Interviewer: A glutamate on a loop of the target, profilin from Mortierellaceae, lies within reach of both CDR1 and CDR2 of our nanobody.

The target sequence is: MTWESQIDELTGTGKVLAAAFYGHKGDILATSPGVTVGPTEVEKLVAAFNDDSDAISNGLYLEGTKFQYINNKDGVLQARDKESKSGMVCVLTKQSILVGFCEDDRIDNCLEAVKKTGDSLRALGK

The starting nanobody is: QVQLQESGGGLVQAGGSLRLSCAASGNISSVRGRGWYRQAPGKEREFVAAISPVGYTNYADSVKGRFTISRDNAKNTVYLQMNSLKPEDTAVYYCASNLFRYWGQGTQVTVSS

Modelled complex:
Amino acid sequence: MTWESQIDELTGTGKVLAAAFYGHKGDILATSPGVTVGPTEVEKLVAAFNDDSDAISNGLYLEGTKFQYINNKDGVLQARDKESKSGMVCVLTKQSILVGFCEDDRIDNCLEAVKKTGDSLRALGK
Amino acid sequence: QVQLQESGGGLVQAGGSLRLSCAASGNISSVRGRGWYRQAPGKEREFVAAISPVGYTNYADSVKGRFTISRDNAKNTVYLQMNSLKPEDTAVYYCASNLFRYWGQGTQVTVSS
């Protein structure tokens, strides 16, 4: 199992348009082509798993675009941007943070796939 | 809707340089990261480089150190500076935005040996 093979499996479901794994300080572990999430954006995502007050008040920025924070339930974070019709689902694991992108009207399908991968990694201590 | 227009392609000798431009128009507030993809005859389209609205970048391994992606927010334009061009870089170069939702029509780059 590699970070890259997990990306391929996620996008191969048809439920996730693009995905990336980062270390908790924003270092790239693996990424779909064209994903341009910055390290500061990653750090803010990681921080939201500890305290979501800033995300609630100010949203989350991904690829320089503000997403409206929806919630973080059972370790799965969701956000959306209606203007670009984009959704994102994010899971924090011991070694990484997984970010999956989708269309905003398909976020439940994206959540299912991203959560499954996140749960598997957590079970492996990764 | 968003329109993407590429320009700057052409014929150049190996070792030379070209600068591609991708201007965005239409609903600019919905545009997010932009990227360049290329397709050579008989091959599948491949990723080249991408840049977010705030300047974070990602490059394909085959172009790292030779190509530089940049942006001018005031002109809603993204650039691809291509240096040390090789015949293998010959392709139609496409600009895309919002994870493949919007595409330009492409611009031809031909690198002669």

How should I read what follows?

Designer: Structures and binding outcomes alike are a model's predictions, not measurements. Numbering runs sequentially along each chain, so that glutamate is Glu63. Each mutant is built on and compared with the running best, initially the starting nanobody. Changes name binder residues; the partners they touch are the target's.

Interviewer: What does Arg32→Lys do in CDR1?

Designer: Arg32 forms a salt bridge with Glu63, hydrogen-bonds to Ser86 and lies against Thr65, Phe67 and Ser84. The mutant is a poorer predicted binder, with no reliable placement. Charge alone seems insufficient: lysine lacks arginine's flat, branched tip for reaching several partners.

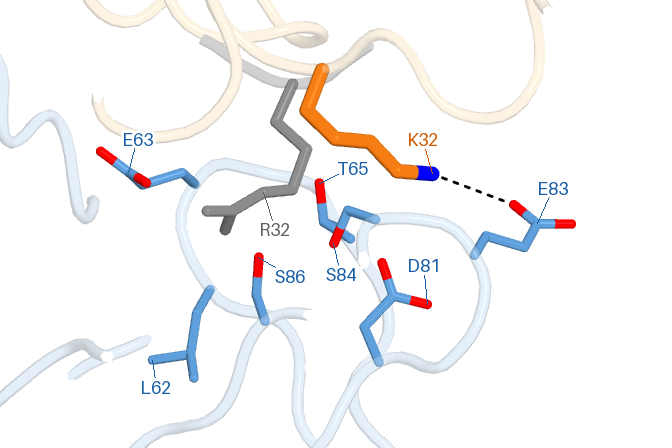
Arg32→Lys near target Glu63, Thr65 and Ser86, with the old side chain gray, the new one orange and target residues blue. Each close-up shows one of several predicted models, with close polar atoms joined by dashes; only those that persist from model to model count as bonds in the text.

Interviewer: And Ala50→Ile + Pro53→Tyr in CDR2?

Designer: Ala50 rests on Gly34, and Pro53 grazes Glu63. Predicted affinity falls, and the docking becomes uncertain. Both changes add bulk, so either could crowd the interface.

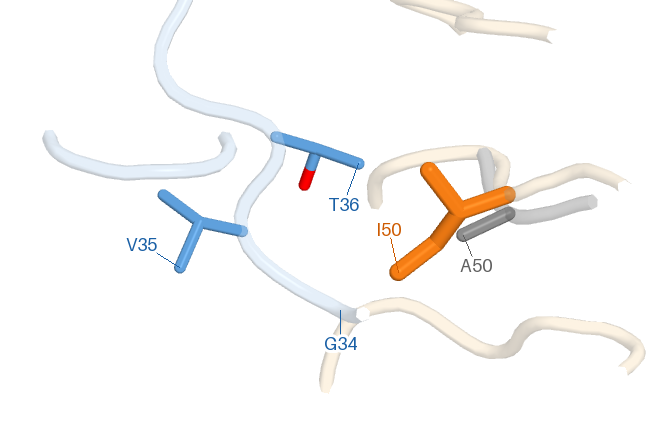
Ala50→Ile beside target Gly34, Val35 and Thr36.

Interviewer: What about Ser52→Pro + Tyr56→Lys?

Designer: In CDR2, Ser52 touches Glu63, while Tyr56 covers Thr36, Gly38 and Pro39. This mutant is predicted to bind far worse and finds no convincing pose. Proline may distort the loop and lysine removes a flat surface, but the pair cannot separate those effects.

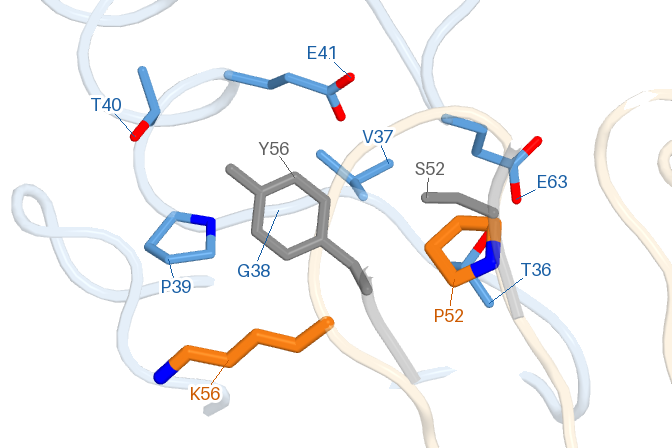
Ser52→Pro + Tyr56→Lys laid onto the earlier pose, near target Thr36, Gly38, Pro39 and Glu63.

Interviewer: How does Leu99→Ile fare in CDR3?

Designer: Leu99 nestles against the target's Ala18 and Phe101. The mutant scores below the running best, with its position unresolved. Isoleucine is similarly hydrophobic but branches nearer the backbone, so shape probably matters here.

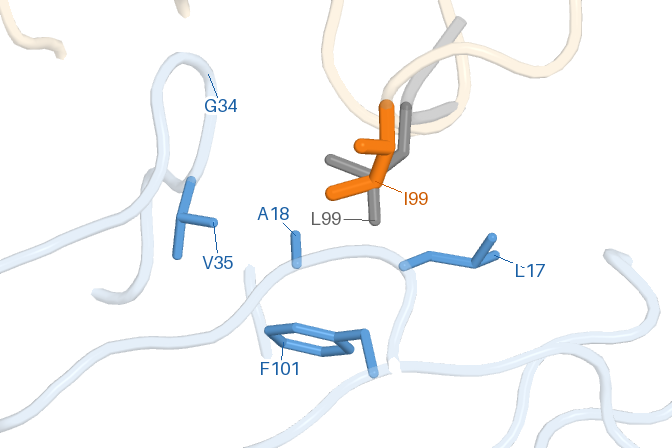
Leu99→Ile near target Ala18, Val35 and Phe101.

Interviewer: What happens with Ser29→Pro?

Designer: Ser29, in CDR1, hydrogen-bonds to Glu83. Predicted affinity falls sharply, and no dependable complex emerges. Proline cannot donate a hydrogen bond and may also bend the loop unfavorably.

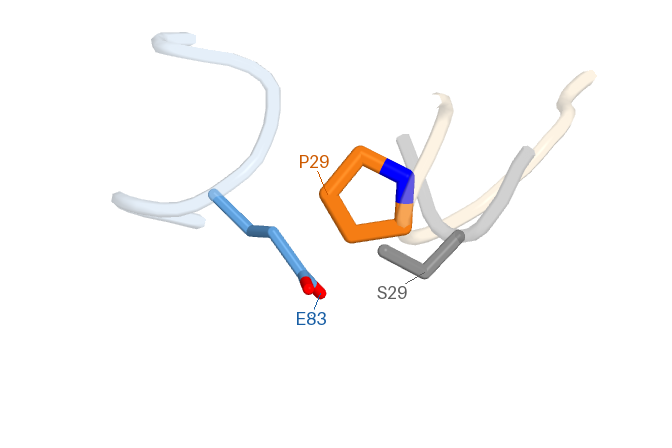
Ser29→Pro beside target Glu83.

Interviewer: And Ile51→His?

Designer: Ile51, in CDR2, only brushes Thr36. The mutant is a far poorer predicted binder, without a settled pose. So slight a contact doesn't explain that; perhaps isoleucine supports the loop from within the nanobody.

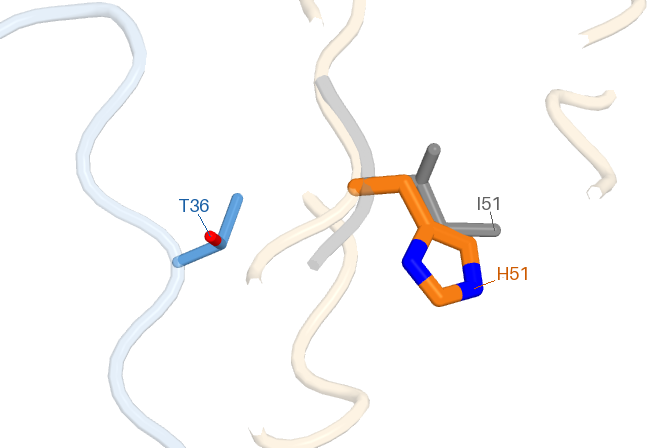
Ile51→His laid onto the earlier pose, near target Thr36.

Interviewer: What does Arg32→Trp give?

Designer: It replaces the arginine linking Glu63 and Ser86. The mutant is predicted to bind worse and cannot be placed with confidence. Tryptophan offers a flat surface but no charge; given the lysine result, the site may want both arginine's shape and its charge.

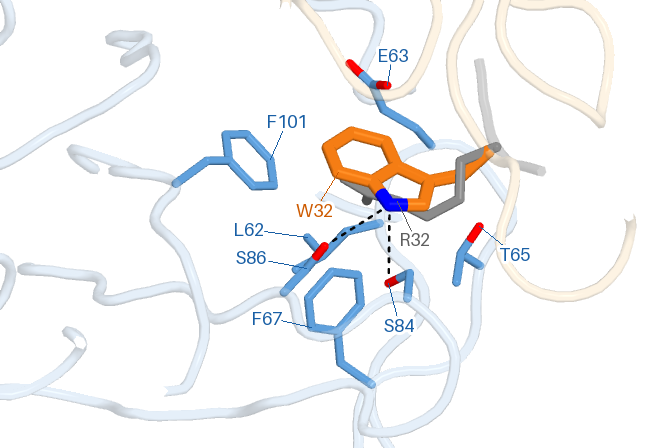
Arg32→Trp near target Glu63, Phe67 and Ser86.

Interviewer: How about Ser52→Asn?

Designer: Ser52 simply leans on Glu63. Predicted affinity rises, and this becomes the running best. Asn52 keeps that contact, touches Thr36 and hydrogen-bonds to its backbone, probably because the amide reaches farther than a hydroxyl. Elsewhere, binder Arg101 gains a hydrogen bond to the Ser84 backbone.

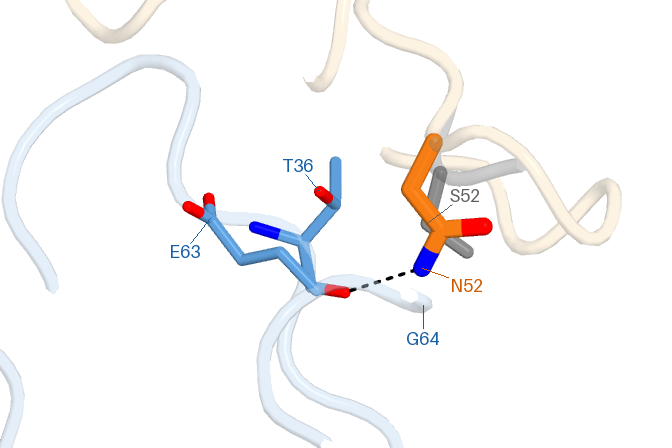
Ser52→Asn among target Thr36, Glu63 and Gly64.

Interviewer: With Asn52 in place, what does Ser29→Arg do?

Designer: Ser29 touches and hydrogen-bonds to Glu83. The mutant scores about level with the running best, so serine stays. Arg29 makes a salt bridge to the same glutamate, apparently an even trade of one polar link for another.

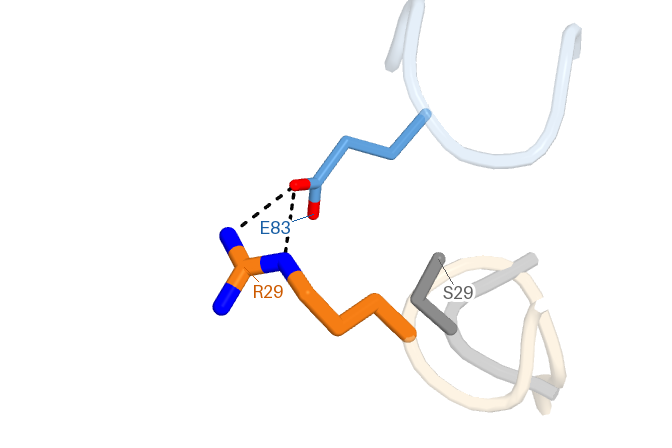
Ser29→Arg beside target Glu83.

Interviewer: And Asn52→Asp?

Designer: Asn52 sits between Glu63 and Thr36, bonded to the latter's backbone. The mutant is predicted to bind far worse. The nanobody adopts a different pose, with Asp52 against Pro33. Aspartate probably repels Glu63, and it lacks the amide's hydrogen-bond donor.

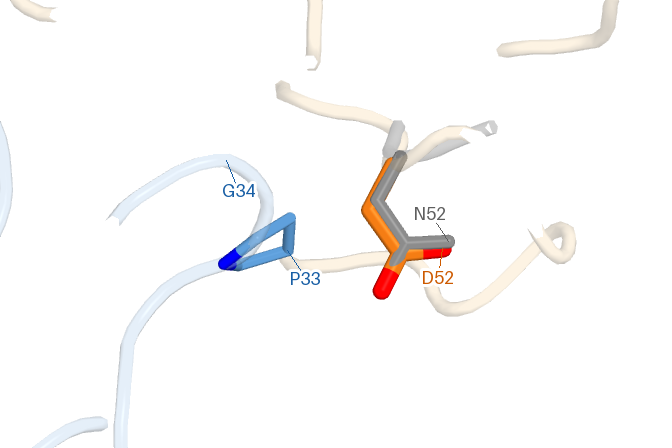
Asn52→Asp near target Pro33 and Gly34, with the old binder laid onto the new pose.

Interviewer: What about Tyr56→Lys alone?

Designer: Tyr56 lies across Thr36, Gly38 and Pro39. The mutant scores far below the running best, with no trustworthy docking. This change is thus damaging without Pro52. A ring likely suits that glycine and proline surface better than a flexible, charged chain.

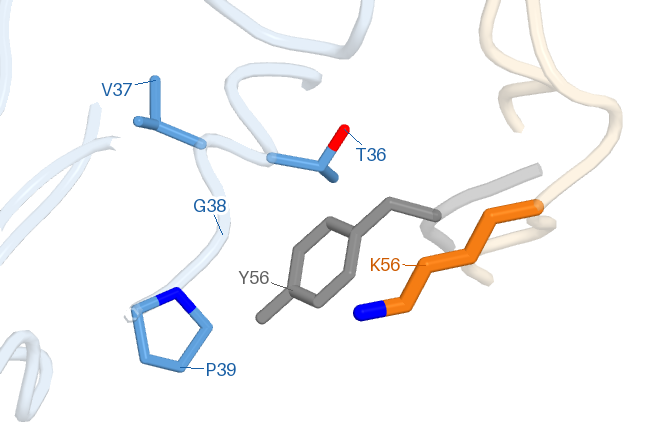
Tyr56→Lys over target Thr36, Gly38 and Pro39.

Interviewer: How does Asn52→His compare?

Designer: Again the residue contacting Thr36 and Glu63 is replaced. Predicted affinity falls steeply, and the pose is left in doubt. Histidine can form hydrogen bonds, but its ring may be too large for a space that accepts serine and asparagine.

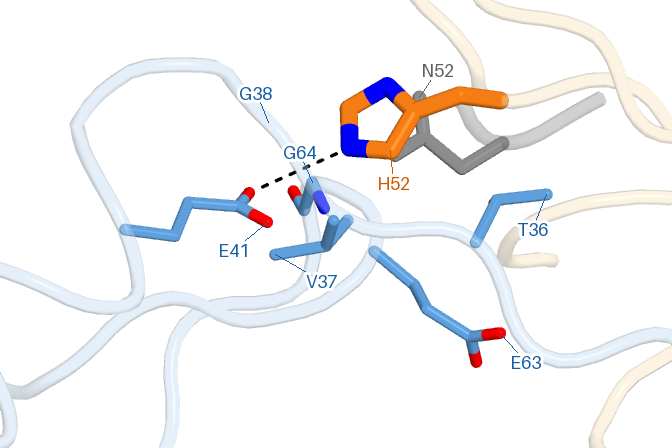
Asn52→His near target Thr36, Glu63 and Gly64.

Interviewer: What does Arg101→Lys do in CDR3?

Designer: In the running best, Arg101 bonds to the Ser84 backbone and forms a salt bridge with Glu103. Predicted affinity is essentially unchanged, and the change is not kept. Lysine retains only the salt bridge, suggesting the backbone bond adds little.

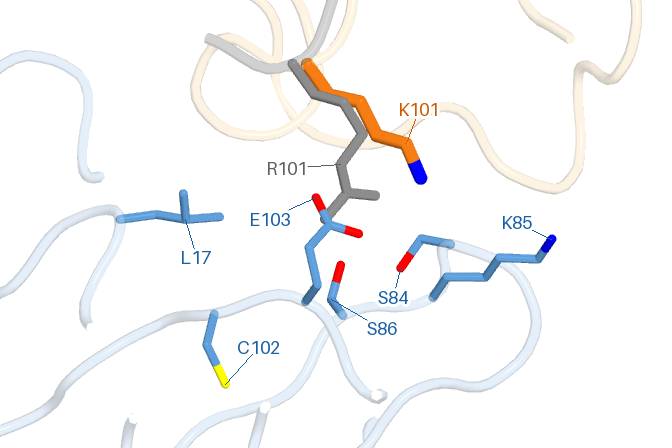
Arg101→Lys near target Ser84, Lys85 and Glu103.

Interviewer: And Ala50→Lys?

Designer: Ala50 sits against Gly34. The mutant is a much poorer predicted binder. Lys50 bonds to the Gly34 backbone and pairs with Glu63, but binder Tyr56 loses Pro39 and binder Leu99 loses Ala18. Accommodating a long side chain seems to cost more in packing than the new bonds repay.

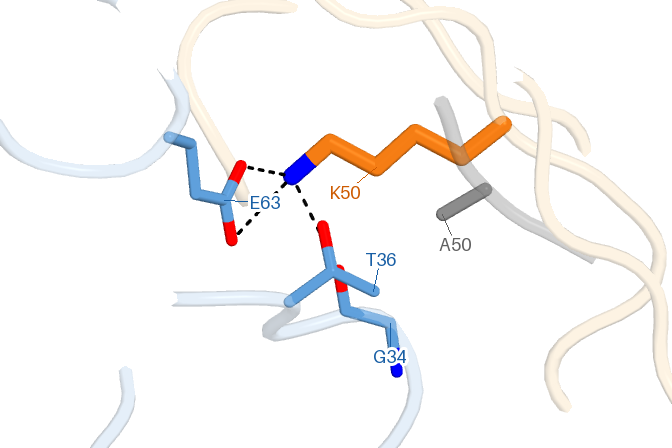
Ala50→Lys near target Gly34, Thr36 and Glu63.

Interviewer: What comes of Ser30→Asn + Arg32→Met in CDR1?

Designer: In the running best, Ser30 skims Glu83 and Ser84, while Arg32 rests on Thr65 and Ser84. The mutant is predicted to bind far worse. Asn30 bonds to the Glu83 backbone, and Met32 touches Glu63, Thr65, Phe67 and Ser84. Losing a positive charge near Glu63 may be responsible, though neither change is isolated.

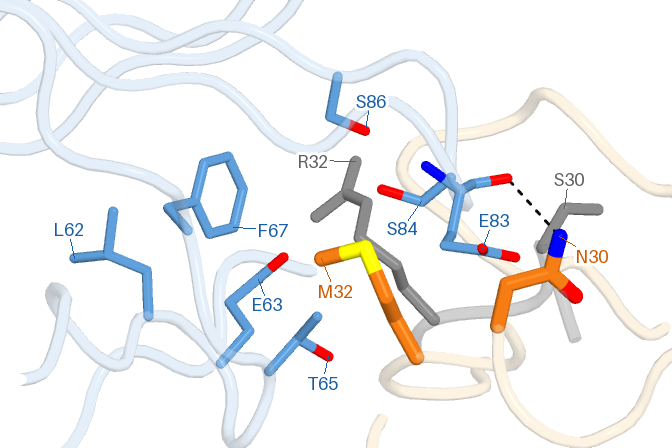
Ser30→Asn + Arg32→Met near target Glu63, Thr65, Phe67 and Glu83.

Interviewer: And Ser30→Arg + Arg32→Ser?

Designer: That swaps the serine near Glu83 with the arginine on Thr65 and Ser84. The mutant scores far below the running best. Arg30 forms a salt bridge with Glu83, but Ser32 hardly reaches Thr65, and binder Arg101 loses its bridge to Glu103. Arginine at 30 apparently cannot stand in for arginine at 32.

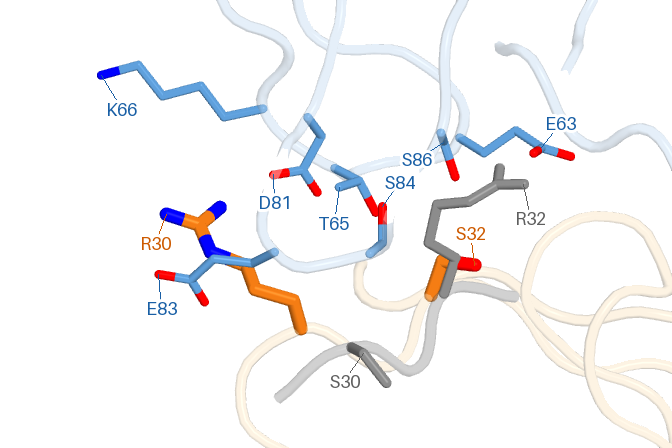
Ser30→Arg + Arg32→Ser near target Glu63, Thr65 and Glu83.

Interviewer: What does Phe100→Ile do?

Designer: Phe100, in CDR3, makes only glancing contact with Leu17 and Pro33. The mutant is a better predicted binder and becomes the running best. Ile100 merely grazes Leu17, so the contacts don't explain the gain.

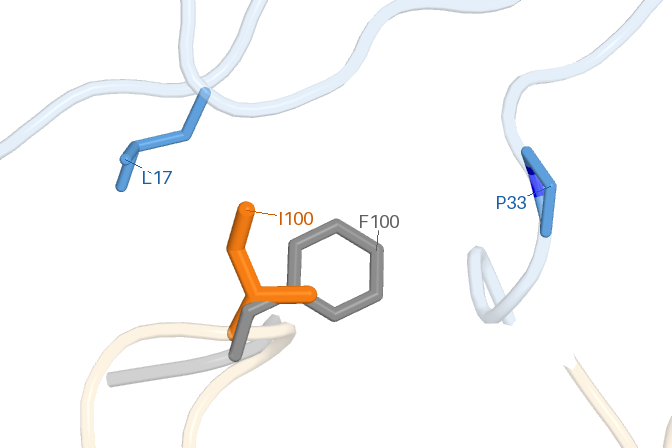
Phe100→Ile near target Leu17 and Pro33.

Interviewer: On that background, how does Arg101→Met fare?

Designer: Arg101 bonds to the backbones of Ser84 and Lys85 and pairs with Glu103. Predicted affinity rises, and methionine is carried forward. Met101 lies against Leu17, Lys85 and Glu103. Binder Pro53 now touches Gly64, binder Asn98 bonds to the Ser84 backbone, and binder Leu99 reaches Glu63. Unlike arginine or lysine, methionine puts no positive charge near Lys85, which may allow a closer fit.

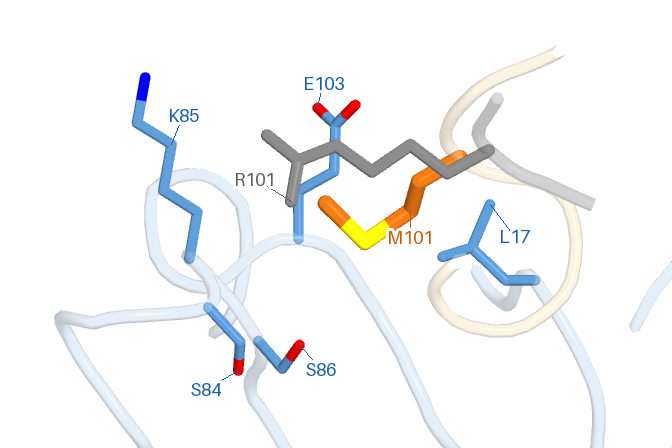
Arg101→Met near target Leu17, Lys85 and Glu103.

Interviewer: What about Arg34→Met + Asn58→Lys?

Designer: Arg34, in CDR1, has no lasting target contact; Asn58, in CDR2, bonds to the Val35 backbone. The mutant is predicted to bind better, and both changes are kept. Lys58 hydrogen-bonds to Thr31 and the backbones of Ser32, Pro33 and Val35, while binder Ala50 loses Gly34. Met34 makes no steady contact either. Lysine's reach is a plausible cause, but an indirect effect of Met34 cannot be excluded.

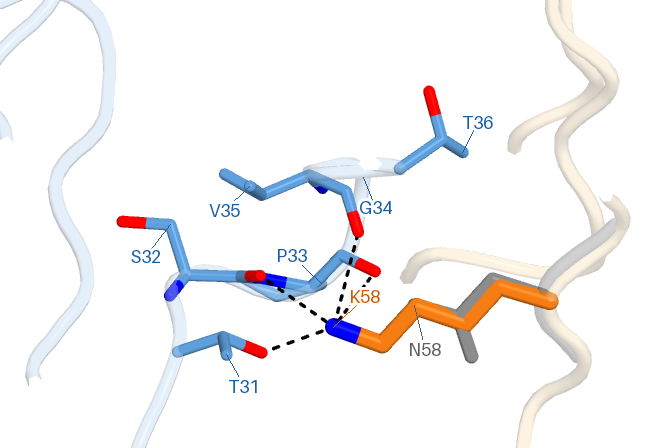
Asn58→Lys beside target Thr31, Ser32, Pro33 and Val35.

Interviewer: Which design is best overall?

Designer: That one, carrying Arg34→Met + Ser52→Asn + Asn58→Lys + Phe100→Ile + Arg101→Met. It is a far better predicted binder than the start, with a confidently modelled interface.

Its sequence is: QVQLQESGGGLVQAGGSLRLSCAASGNISSVRGMGWYRQAPGKEREFVAAINPVGYTKYADSVKGRFTISRDNAKNTVYLQMNSLKPEDTAVYYCASNLIMYWGQGTQVTVSS

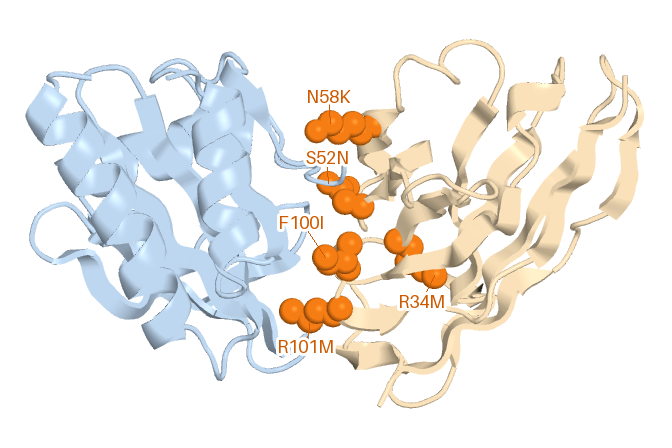
The final complex, with the target pale blue, the binder pale orange and side chains that differ from the start as orange spheres.

Interviewer: So what does this target want from a binder?

Designer: The predictions favor arginine at binder position 32, facing Glu63 and Ser86; a compact neutral amide at 52, bonding to Thr36; and tyrosine at 56, over Gly38. In CDR3 they favor leucine at 99 against Ala18 and Phe101, isoleucine over phenylalanine at 100, and uncharged methionine at 101 beside Leu17. Lysine at 58, seen only together with Met34, suits the backbone from Ser32 to Val35. Position 29 accepts serine or arginine as a partner for Glu83, and framework Phe47 rests on Pro33 and Gly34 in both the starting and final designs.

They disfavor bulk at binder position 50, proline at 29, histidine at 51, an acid or a ring at 52, and lysine at 56. Here, a new salt bridge is no reason to give up good packing.